Mutating a nanobody against a putative ferrous iron regulator

Our target is a putative ferrous iron regulator from Termititenax: MERNSKQQNERTLAVLKVFYKELLGLTAKKAAEQAEILASGISPEILERFCALIGHGQTHNIPTGPCCAQAKQFNAATVLPLNRLPLGVNAKVIYIRAAQDQALARLYELGVYPGQTLRIQQLYPTYILLVDGVRLAIDGRLAKLIYVEKI

Our starting nanobody, numbered sequentially along its chain, is: QVQLVESGGGLVQPGGSLRLSCAASGFTLSDYDMGWFRQDPGKEREFVAALMGYVDGTAYADSVKGRFTISRDNAKNTLYLQMNNPKPEDTAVYYCARQDGGVLALDARYFDYWGQGTQVTVSS

Computed backbone of the complex, before any changes:
């Protein structure tokens, strides 16, 4: 009982640190500080949602939880930034690294978020993505921030 | 008050050329993503070309690639569509439109401001 609660606390901090560092772009120090604050009040259900947003624990070599056991298994070696995805190959978005705040919100608004499938229709002069029937143009900087896995 | 005013439409023969202009006021053109769309009577607006605000990133409909070129003049706050080798199928009302920059959706529903349109007729 006490050992399971300690392991749950360690996982909670690990998930939140990845979220703050990788998705929100905070420094390791600030990510750890913010993770401590949020961990004290976060519910298990919300934590599992955060875990899904970061692409689950295995993607980042952190402890797994209930949501990870039900997710399709993948590992860090098969997750690549979108700029390395071949033209015409279908892929699933695993996570998106922090960019400027408006770019992340805009990507989510337009359907680019974890779990969504996409493919590249054009690499040059601009990336053109097909996402749920909608074509989106992004620059190479944003393409480097979107992490995907081939389907 | 945001305004987009298209001009330069008219009659053109196949194989000729025509340049459309879109004068923007009320905002700085390079801060937004911009597009050209076209519409036949009774049909939905069709994507033609788009230009990202911060970079020279462009996108074109397959039907116009290699023939049309989108560009801008930031000093004049004006967007252009150079139409080379037009075909009868290019006959339409052409609209310029604006959307928030950063990630450019090529679907008309994601553009929030539109011009009045300019008619292009390509003789058959």
């Amino acid at each position: 009982m006490e050992r399971n609660s300690k392991q749950q606390n360690e996982r909670t901090l690990a998930v939140l640190k990845v979220f703050y560092k990788e998705l929100l772009g905070l420094t390791a120090k600030k990510a750890a500080e913010q993770a401590e604050i949020l961990a004290s009040g976060i519910s298990p259900e919300i934590l599992e949602r955060f875990c899904a947003l970061i692409g689950h624990g295995q993607t980042h070599n952190i402890p797994t939880g209930p949501c990870c056991a039900q997710a399709k298994q993948f590992n860090a070696a098969t997750v690549l930034p979108l700029n390395r995805l071949p033209l015409g190959v279908n892929a699933k978005v695993i996570y998106i690294r922090a960019a400027q705040d408006q770019a992340l919100a805009r990507l989510y608004e337009l359907g680019v978020y974890p779990g969504q499938t996409l493919r590249i229709q054009q690499l040059y002069p601009t990336y053109i993505l097909l996402v749920d029937g909608v074509r989106l143009a992004i620059d190479g900087r944003l393409a480097k921030l979107i992490y995907v896995e081939k389907i | 008050q945001v305004q987009l005013v298209e001009s330069g439409g008219g009659l053109v023969q196949p194989g000729g050329s025509l340049r459309l202009s879109c004068a923007a006021s009320g905002f700085t053109l390079s801060d937004y993503d911009m597009g050209w769309f076209r519409q036949d009577p009774g049909k939905e607006r069709e994507f033609v070309a788009a230009l990202m605000g911060y970079v020279d990133g462009t996108a074109y409909a397959d039907s116009v690639k290699g023939r049309f070129t989108i560009s801008r003049d930031n000093a004049k706050n004006t967007l252009y569509l150079q139409m080379n080798n037009p075909k009868p199928e290019d006959t339409a009302v052409y609209y310029c439109a604006r959307q928030d920059g950063g990630v450019l959706a090529l679907d008309a529903r994601y553009f929030d401001y539109w011009g009045q349109g300019t008619q292009v007729t390509v003789s058959s």

Every structure and binding change here comes from a computer model assessing predicted interfaces, and none is measured.

We begin by changing the nanobody's valine 55 to serine and valine 103 to leucine. This variant is predicted to bind far worse than the start. Position 55, in CDR2, only grazes target Asp139 either way. In CDR3, Val103 nestles against the target's Arg106, Leu107, Leu110, Leu136 and Ile138, a largely hydrophobic pocket between helix and strand. Leucine loses Leu136, and a backbone hydrogen bond between binder Thr58 and target Thr126 also goes. The pocket may prefer valine's compact shape, though we cannot separate the mutations.

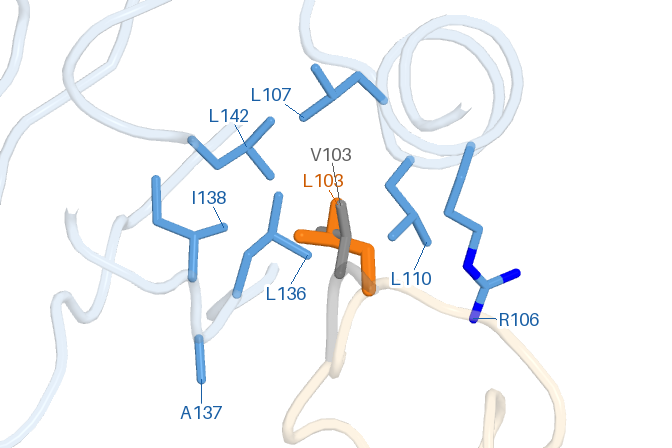
Valine 103 to leucine, with the old side chain gray, the new one orange, and target residues including Arg106, Leu110 and Leu136 blue. Dashes in these pictures mark polar contacts in a single prediction; some don't hold up in repeat predictions, and the text doesn't count them.

Next come alanine 105 to glutamate and tyrosine 110 to proline, both in CDR3. Together they are predicted to impair binding severely. Both original residues rest on target Leu110, and the tyrosine also meets target Val134. The variant cannot be placed with confidence, so we can only infer that adding a charge and removing an aromatic ring suit this greasy surface poorly.

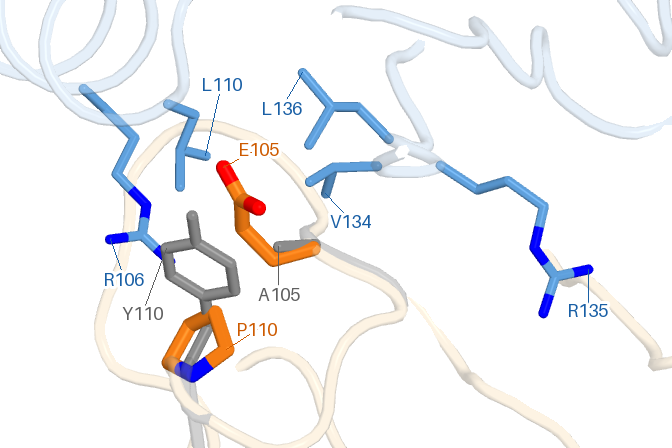
Alanine 105 to glutamate and tyrosine 110 to proline, overlaid on the earlier design's pose beside target Leu110 and Val134.

Staying in CDR3, we take aspartate 100 to proline, which is predicted to improve binding. The aspartate hardly reaches target Arg106, despite their opposite charges, whereas proline lies against it. The ring probably offers a surface for the arginine's long side chain, and it may also stiffen the loop. This becomes the running best.

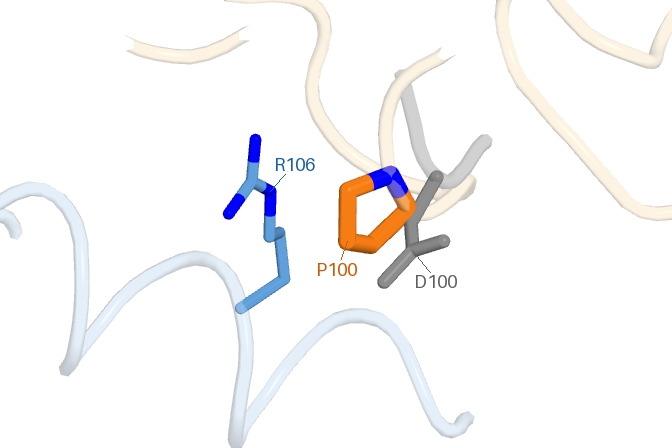
Aspartate 100 to proline, beside target Arg106.

On that background, we change tyrosine 54 to serine and threonine 58 to glycine in CDR2. The variant is superior by the score, and both mutations carry forward. Tyr54 has no lasting contact, while serine brushes target Asp139. Gly58 trades the backbone hydrogen bond with target Thr126 for glancing contacts, and framework Lys65 loses its hydrogen bond to target Gln122. These contacts do not explain the gain.

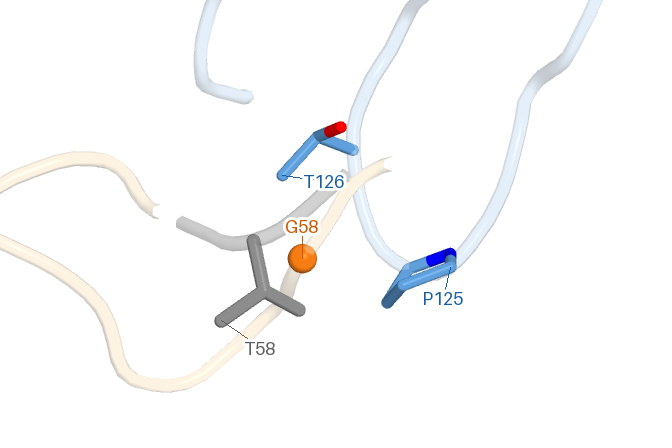
Threonine 58 to glycine, near target Pro125 and Thr126.

Now consider leucine 104 to isoleucine, in CDR3. This variant is predicted to bind worse, so we set it aside. The main chain still hydrogen bonds to that of target Ala137, but the packing against that alanine disappears, perhaps because isoleucine branches closer to the backbone. Binder Met52 gains contact with target Asp139 and Lys65 recovers its bond, apparently without making up the difference.

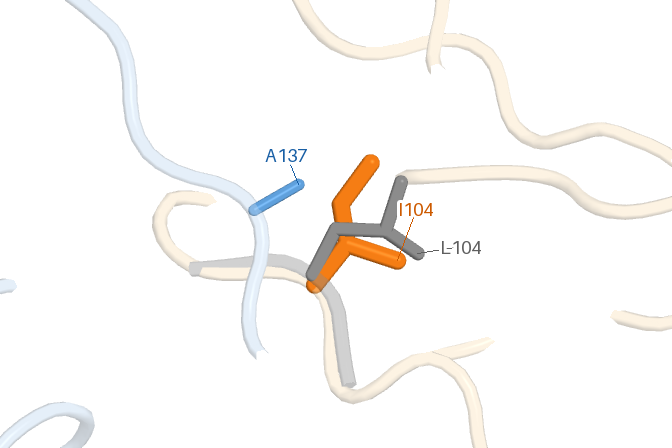
Leucine 104 to isoleucine, next to target Ala137.

Further along the loop, we change leucine 106 to aspartate and aspartate 107 to phenylalanine. The result is far inferior by the score. Leu106 lies against target Arg135 and pairs with its backbone, while Asp107 only skims target Val134. No reliable pose emerges for the variant. An aspartate near an arginine might sound attractive, but this strand may need the leucine's nonpolar bulk instead.

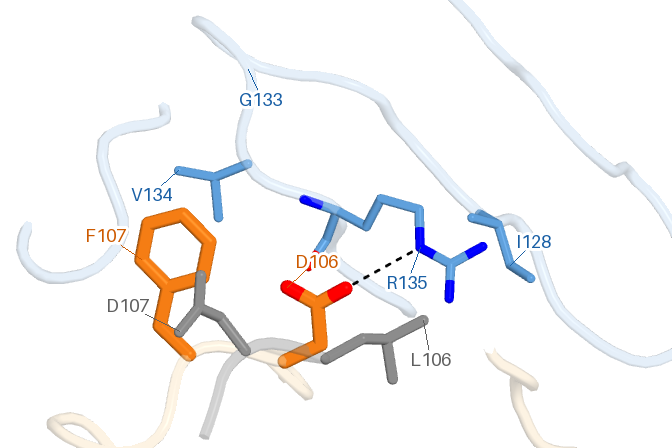
Leucine 106 to aspartate and aspartate 107 to phenylalanine, with target Ile128, Val134 and Arg135.

The next variant combines methionine 52 to phenylalanine with leucine 104 to isoleucine. It is predicted to bind better and becomes the running best. In CDR2, Met52 touches target Ala137 and Ile138, and the broad phenyl ring extends that footprint to Thr126 and Asp139. Binder Val55 settles onto Asp139 too, while binder Gly58 and Lys65 hydrogen bond to target Thr126 and Gln122, respectively. Ile104 again keeps only its backbone bond. Since that mutation alone was unfavorable, the credit goes to phenylalanine, although both carry forward.

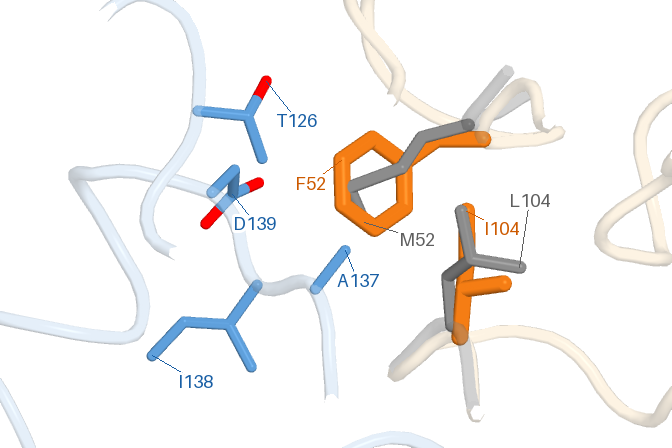
Methionine 52 to phenylalanine and leucine 104 to isoleucine, with target Thr126, Ala137, Ile138 and Asp139.

From there, phenylalanine 52 to leucine with valine 103 to isoleucine is predicted to impair binding greatly. Leucine reaches the same target residues as the ring. Ile103, however, exchanges target Leu136 for Leu142 and loses the backbone hydrogen bond to target Arg106. The bonds from binder Gly58 and Lys65 vanish as well. An extra carbon may shift the loop in its pocket, though losing the ring could also matter.

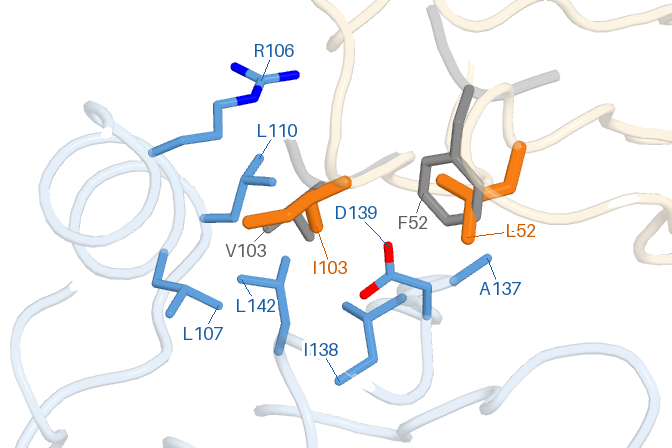
Phenylalanine 52 to leucine and valine 103 to isoleucine, among target residues including Arg106, Ile138 and Leu142.

What about glycine 57 to asparagine and glycine 58 to isoleucine? This CDR2 variant is predicted to bind much worse. Asn57 makes only fleeting contacts, much as glycine does, and position 58 keeps its backbone bond to target Thr126. The losses lie elsewhere: binder Phe52 and Val55 leave target Asp139, and binder Val103 leaves target Leu136. Possibly the glycines allow a loop shape that seats these other residues.

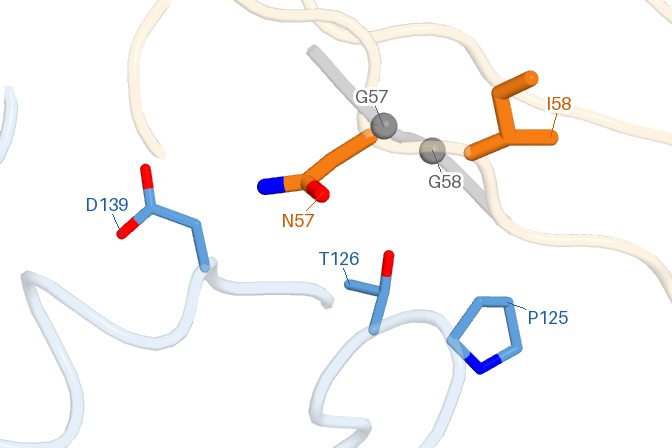
Glycine 57 to asparagine and glycine 58 to isoleucine, near target Pro125, Thr126 and Asp139.

We turn to phenylalanine 52 to asparagine and valine 55 to histidine. By the score, this pair is greatly inferior. The small, polar asparagine retains just a faint touch on target Asp139, and histidine gives up valine's contact with that residue. Binder Gly58 also loses its bond. New packing appears at binder Ala59, Tyr60 and Ile104, but seemingly cannot replace what is lost.

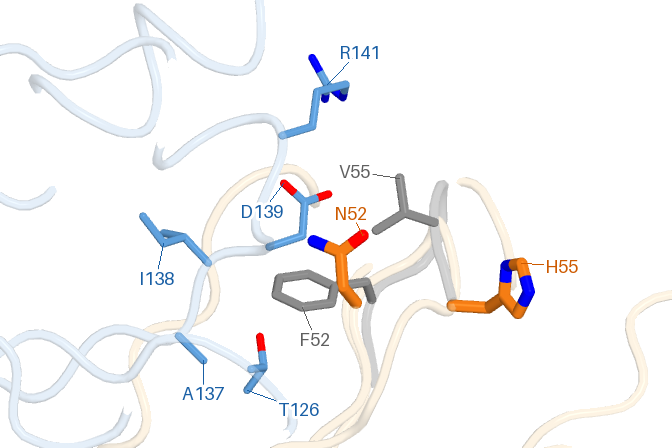
Phenylalanine 52 to asparagine and valine 55 to histidine, with target Thr126, Ile138 and Asp139.

Phenylalanine 52 to isoleucine, on its own, is predicted to impair binding sharply. Isoleucine still meets target Thr126, Ala137 and Ile138 but falls short of Asp139, and added packing from binder Ala59 and Ile104 does not rescue it. This single mutation suggests that being hydrophobic is not enough here, and that the ring's reach or flatness matters.

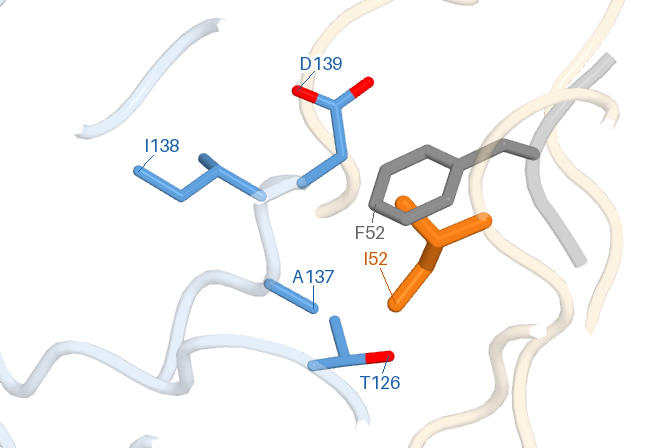
Phenylalanine 52 to isoleucine, beside target Thr126, Ala137, Ile138 and Asp139.

Now we pair phenylalanine 52 to methionine with glutamine 99 to glutamate. The variant is predicted to bind far worse. In CDR3, Glu99 turns a hydrogen bond with target Arg106 into a salt bridge with added packing, which sounds favorable. But binder Val103 loses its backbone bond to that arginine, and Met52 holds only target Ile138. Those losses plausibly outweigh anything the charge pair offers.

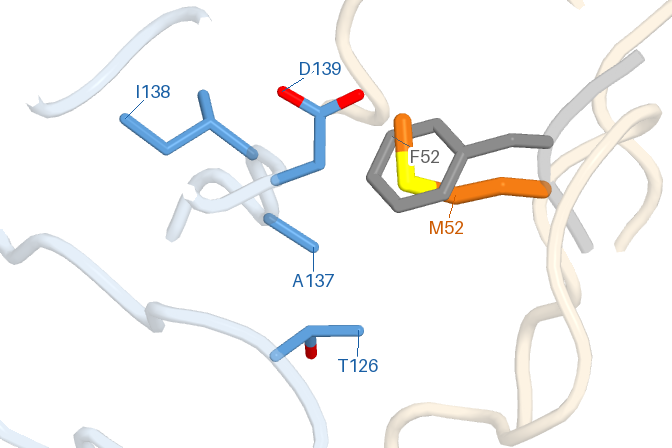
Phenylalanine 52 to methionine, with target Thr126, Ala137, Ile138 and Asp139.

Glycine 101 to serine, in CDR3, leaves predicted binding essentially unchanged. Glycine hydrogen bonds through its backbone to target Gln102, and serine also bonds to that residue. It looks like an even exchange, and the running best keeps its glycine.

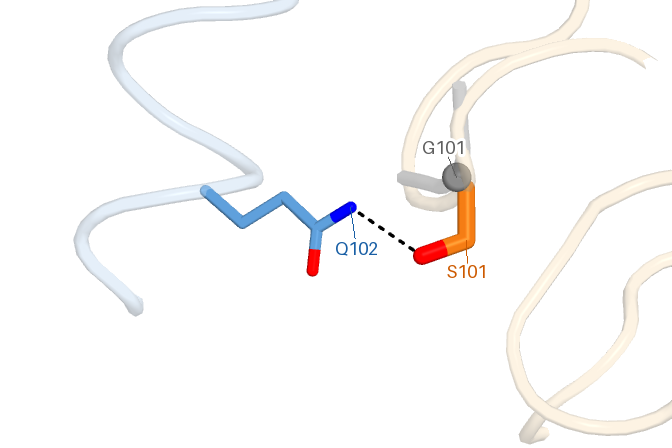
Glycine 101 to serine, next to target Gln102.

Next we have phenylalanine 52 to isoleucine with alanine 59 to proline, a variant far inferior by the score. Ala59 only grazes target Ile128 and Ala137, while proline presses on Ala137. Yet Ile52 now meets that alanine alone, and binder Val55 and Gly58 lose their respective packing and hydrogen bond. We have already seen this isoleucine fare badly, and proline does not compensate.

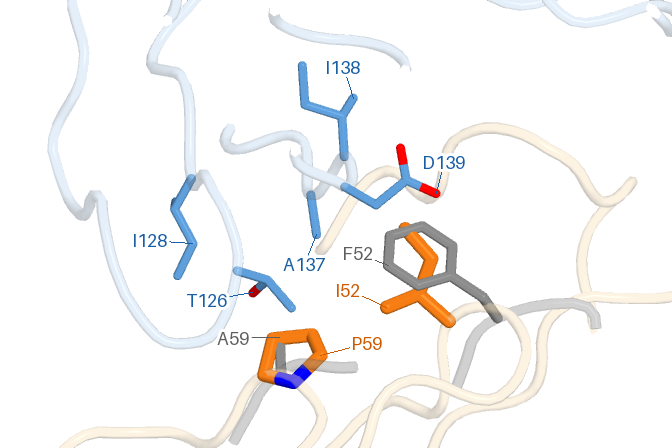
Phenylalanine 52 to isoleucine and alanine 59 to proline, near target Thr126, Ile128 and Ala137.

Changing phenylalanine 52 to arginine and glycine 101 to alanine is predicted to impair binding heavily. Arginine hydrogen bonds to the backbone of target Ala137 and touches Ile138, but forms no salt bridge with nearby Asp139. Ala101 loses the bond to target Gln102, and binder Val55 and Gly58 lose their holds again. Either mutation could contribute to the drop.

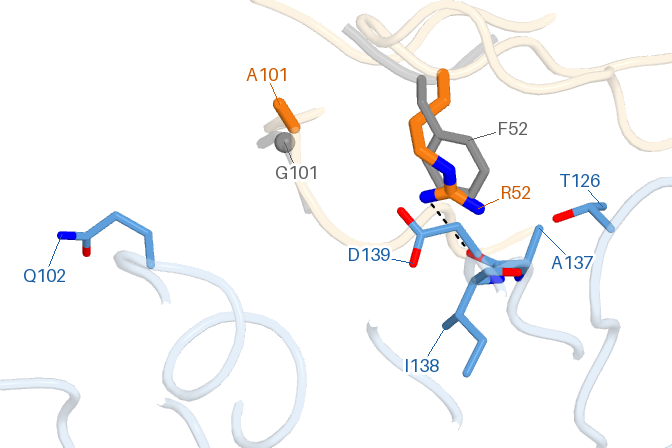
Phenylalanine 52 to arginine and glycine 101 to alanine, with target Gln102, Ala137, Ile138 and Asp139.

With alanine 59 to leucine and leucine 106 to tyrosine, the nanobody is predicted to bind much worse. Leu59 gains packing on target Thr126 and Ala137. Tyr106 keeps the backbone pairing with target Arg135 but swaps Ile128 for Leu136. Meanwhile, binder Phe52 slips off target Asp139, and the Gly58 and Lys65 bonds break. The bulkier side chains may nudge the surrounding interface out of place.

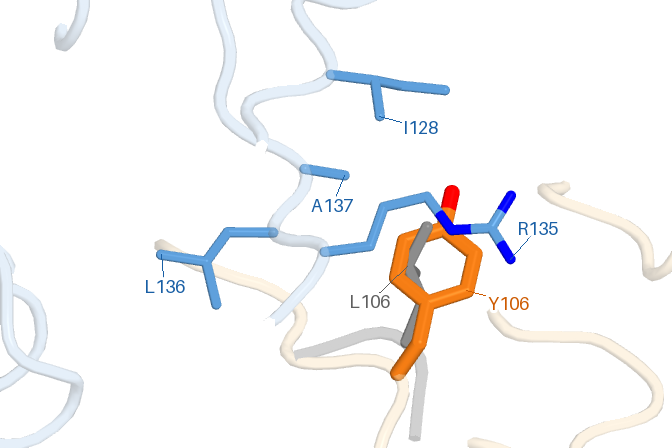
Leucine 106 to tyrosine, among target Ile128, Arg135, Leu136 and Ala137.

So the best design overall carries methionine 52 to phenylalanine, tyrosine 54 to serine, threonine 58 to glycine, aspartate 100 to proline and leucine 104 to isoleucine. It is predicted to bind far better than the start, and its interface is modelled with confidence.

Its sequence is: QVQLVESGGGLVQPGGSLRLSCAASGFTLSDYDMGWFRQDPGKEREFVAALFGSVDGGAYADSVKGRFTISRDNAKNTLYLQMNNPKPEDTAVYYCARQPGGVIALDARYFDYWGQGTQVTVSS

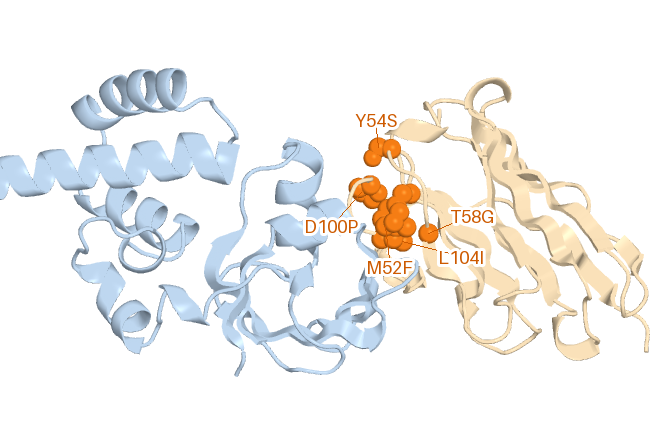
The whole final complex, with the target pale blue, the binder pale orange, and side chains that differ from the start as orange spheres.

What, then, does this target want? In the binder's CDR3, the predictions favor proline at 100 against target Arg106, which also hydrogen bonds with binder Gln99, and a compact valine at 103 in the hydrophobic pocket. Binder positions 104 and 106 pair their backbones with target Ala137 and Arg135. Leucine suits 106, and it beats the retained isoleucine at 104 in the only direct comparison. Binder Ala105 and Tyr110 cover target Leu110, while position 101 accepts glycine or serine.

In CDR2, the predictions favor phenylalanine at 52, spanning target Thr126 and Ala137 through Asp139, with valine at 55 and small residues at 54 and 57 through 59. They argue against replacing that ring. More tentatively, because the mutations came in pairs, they argue against enlarging Val103, crowding the small CDR2 positions, or putting charge or proline where CDR3 positions 105, 106 and 110 lie against the target.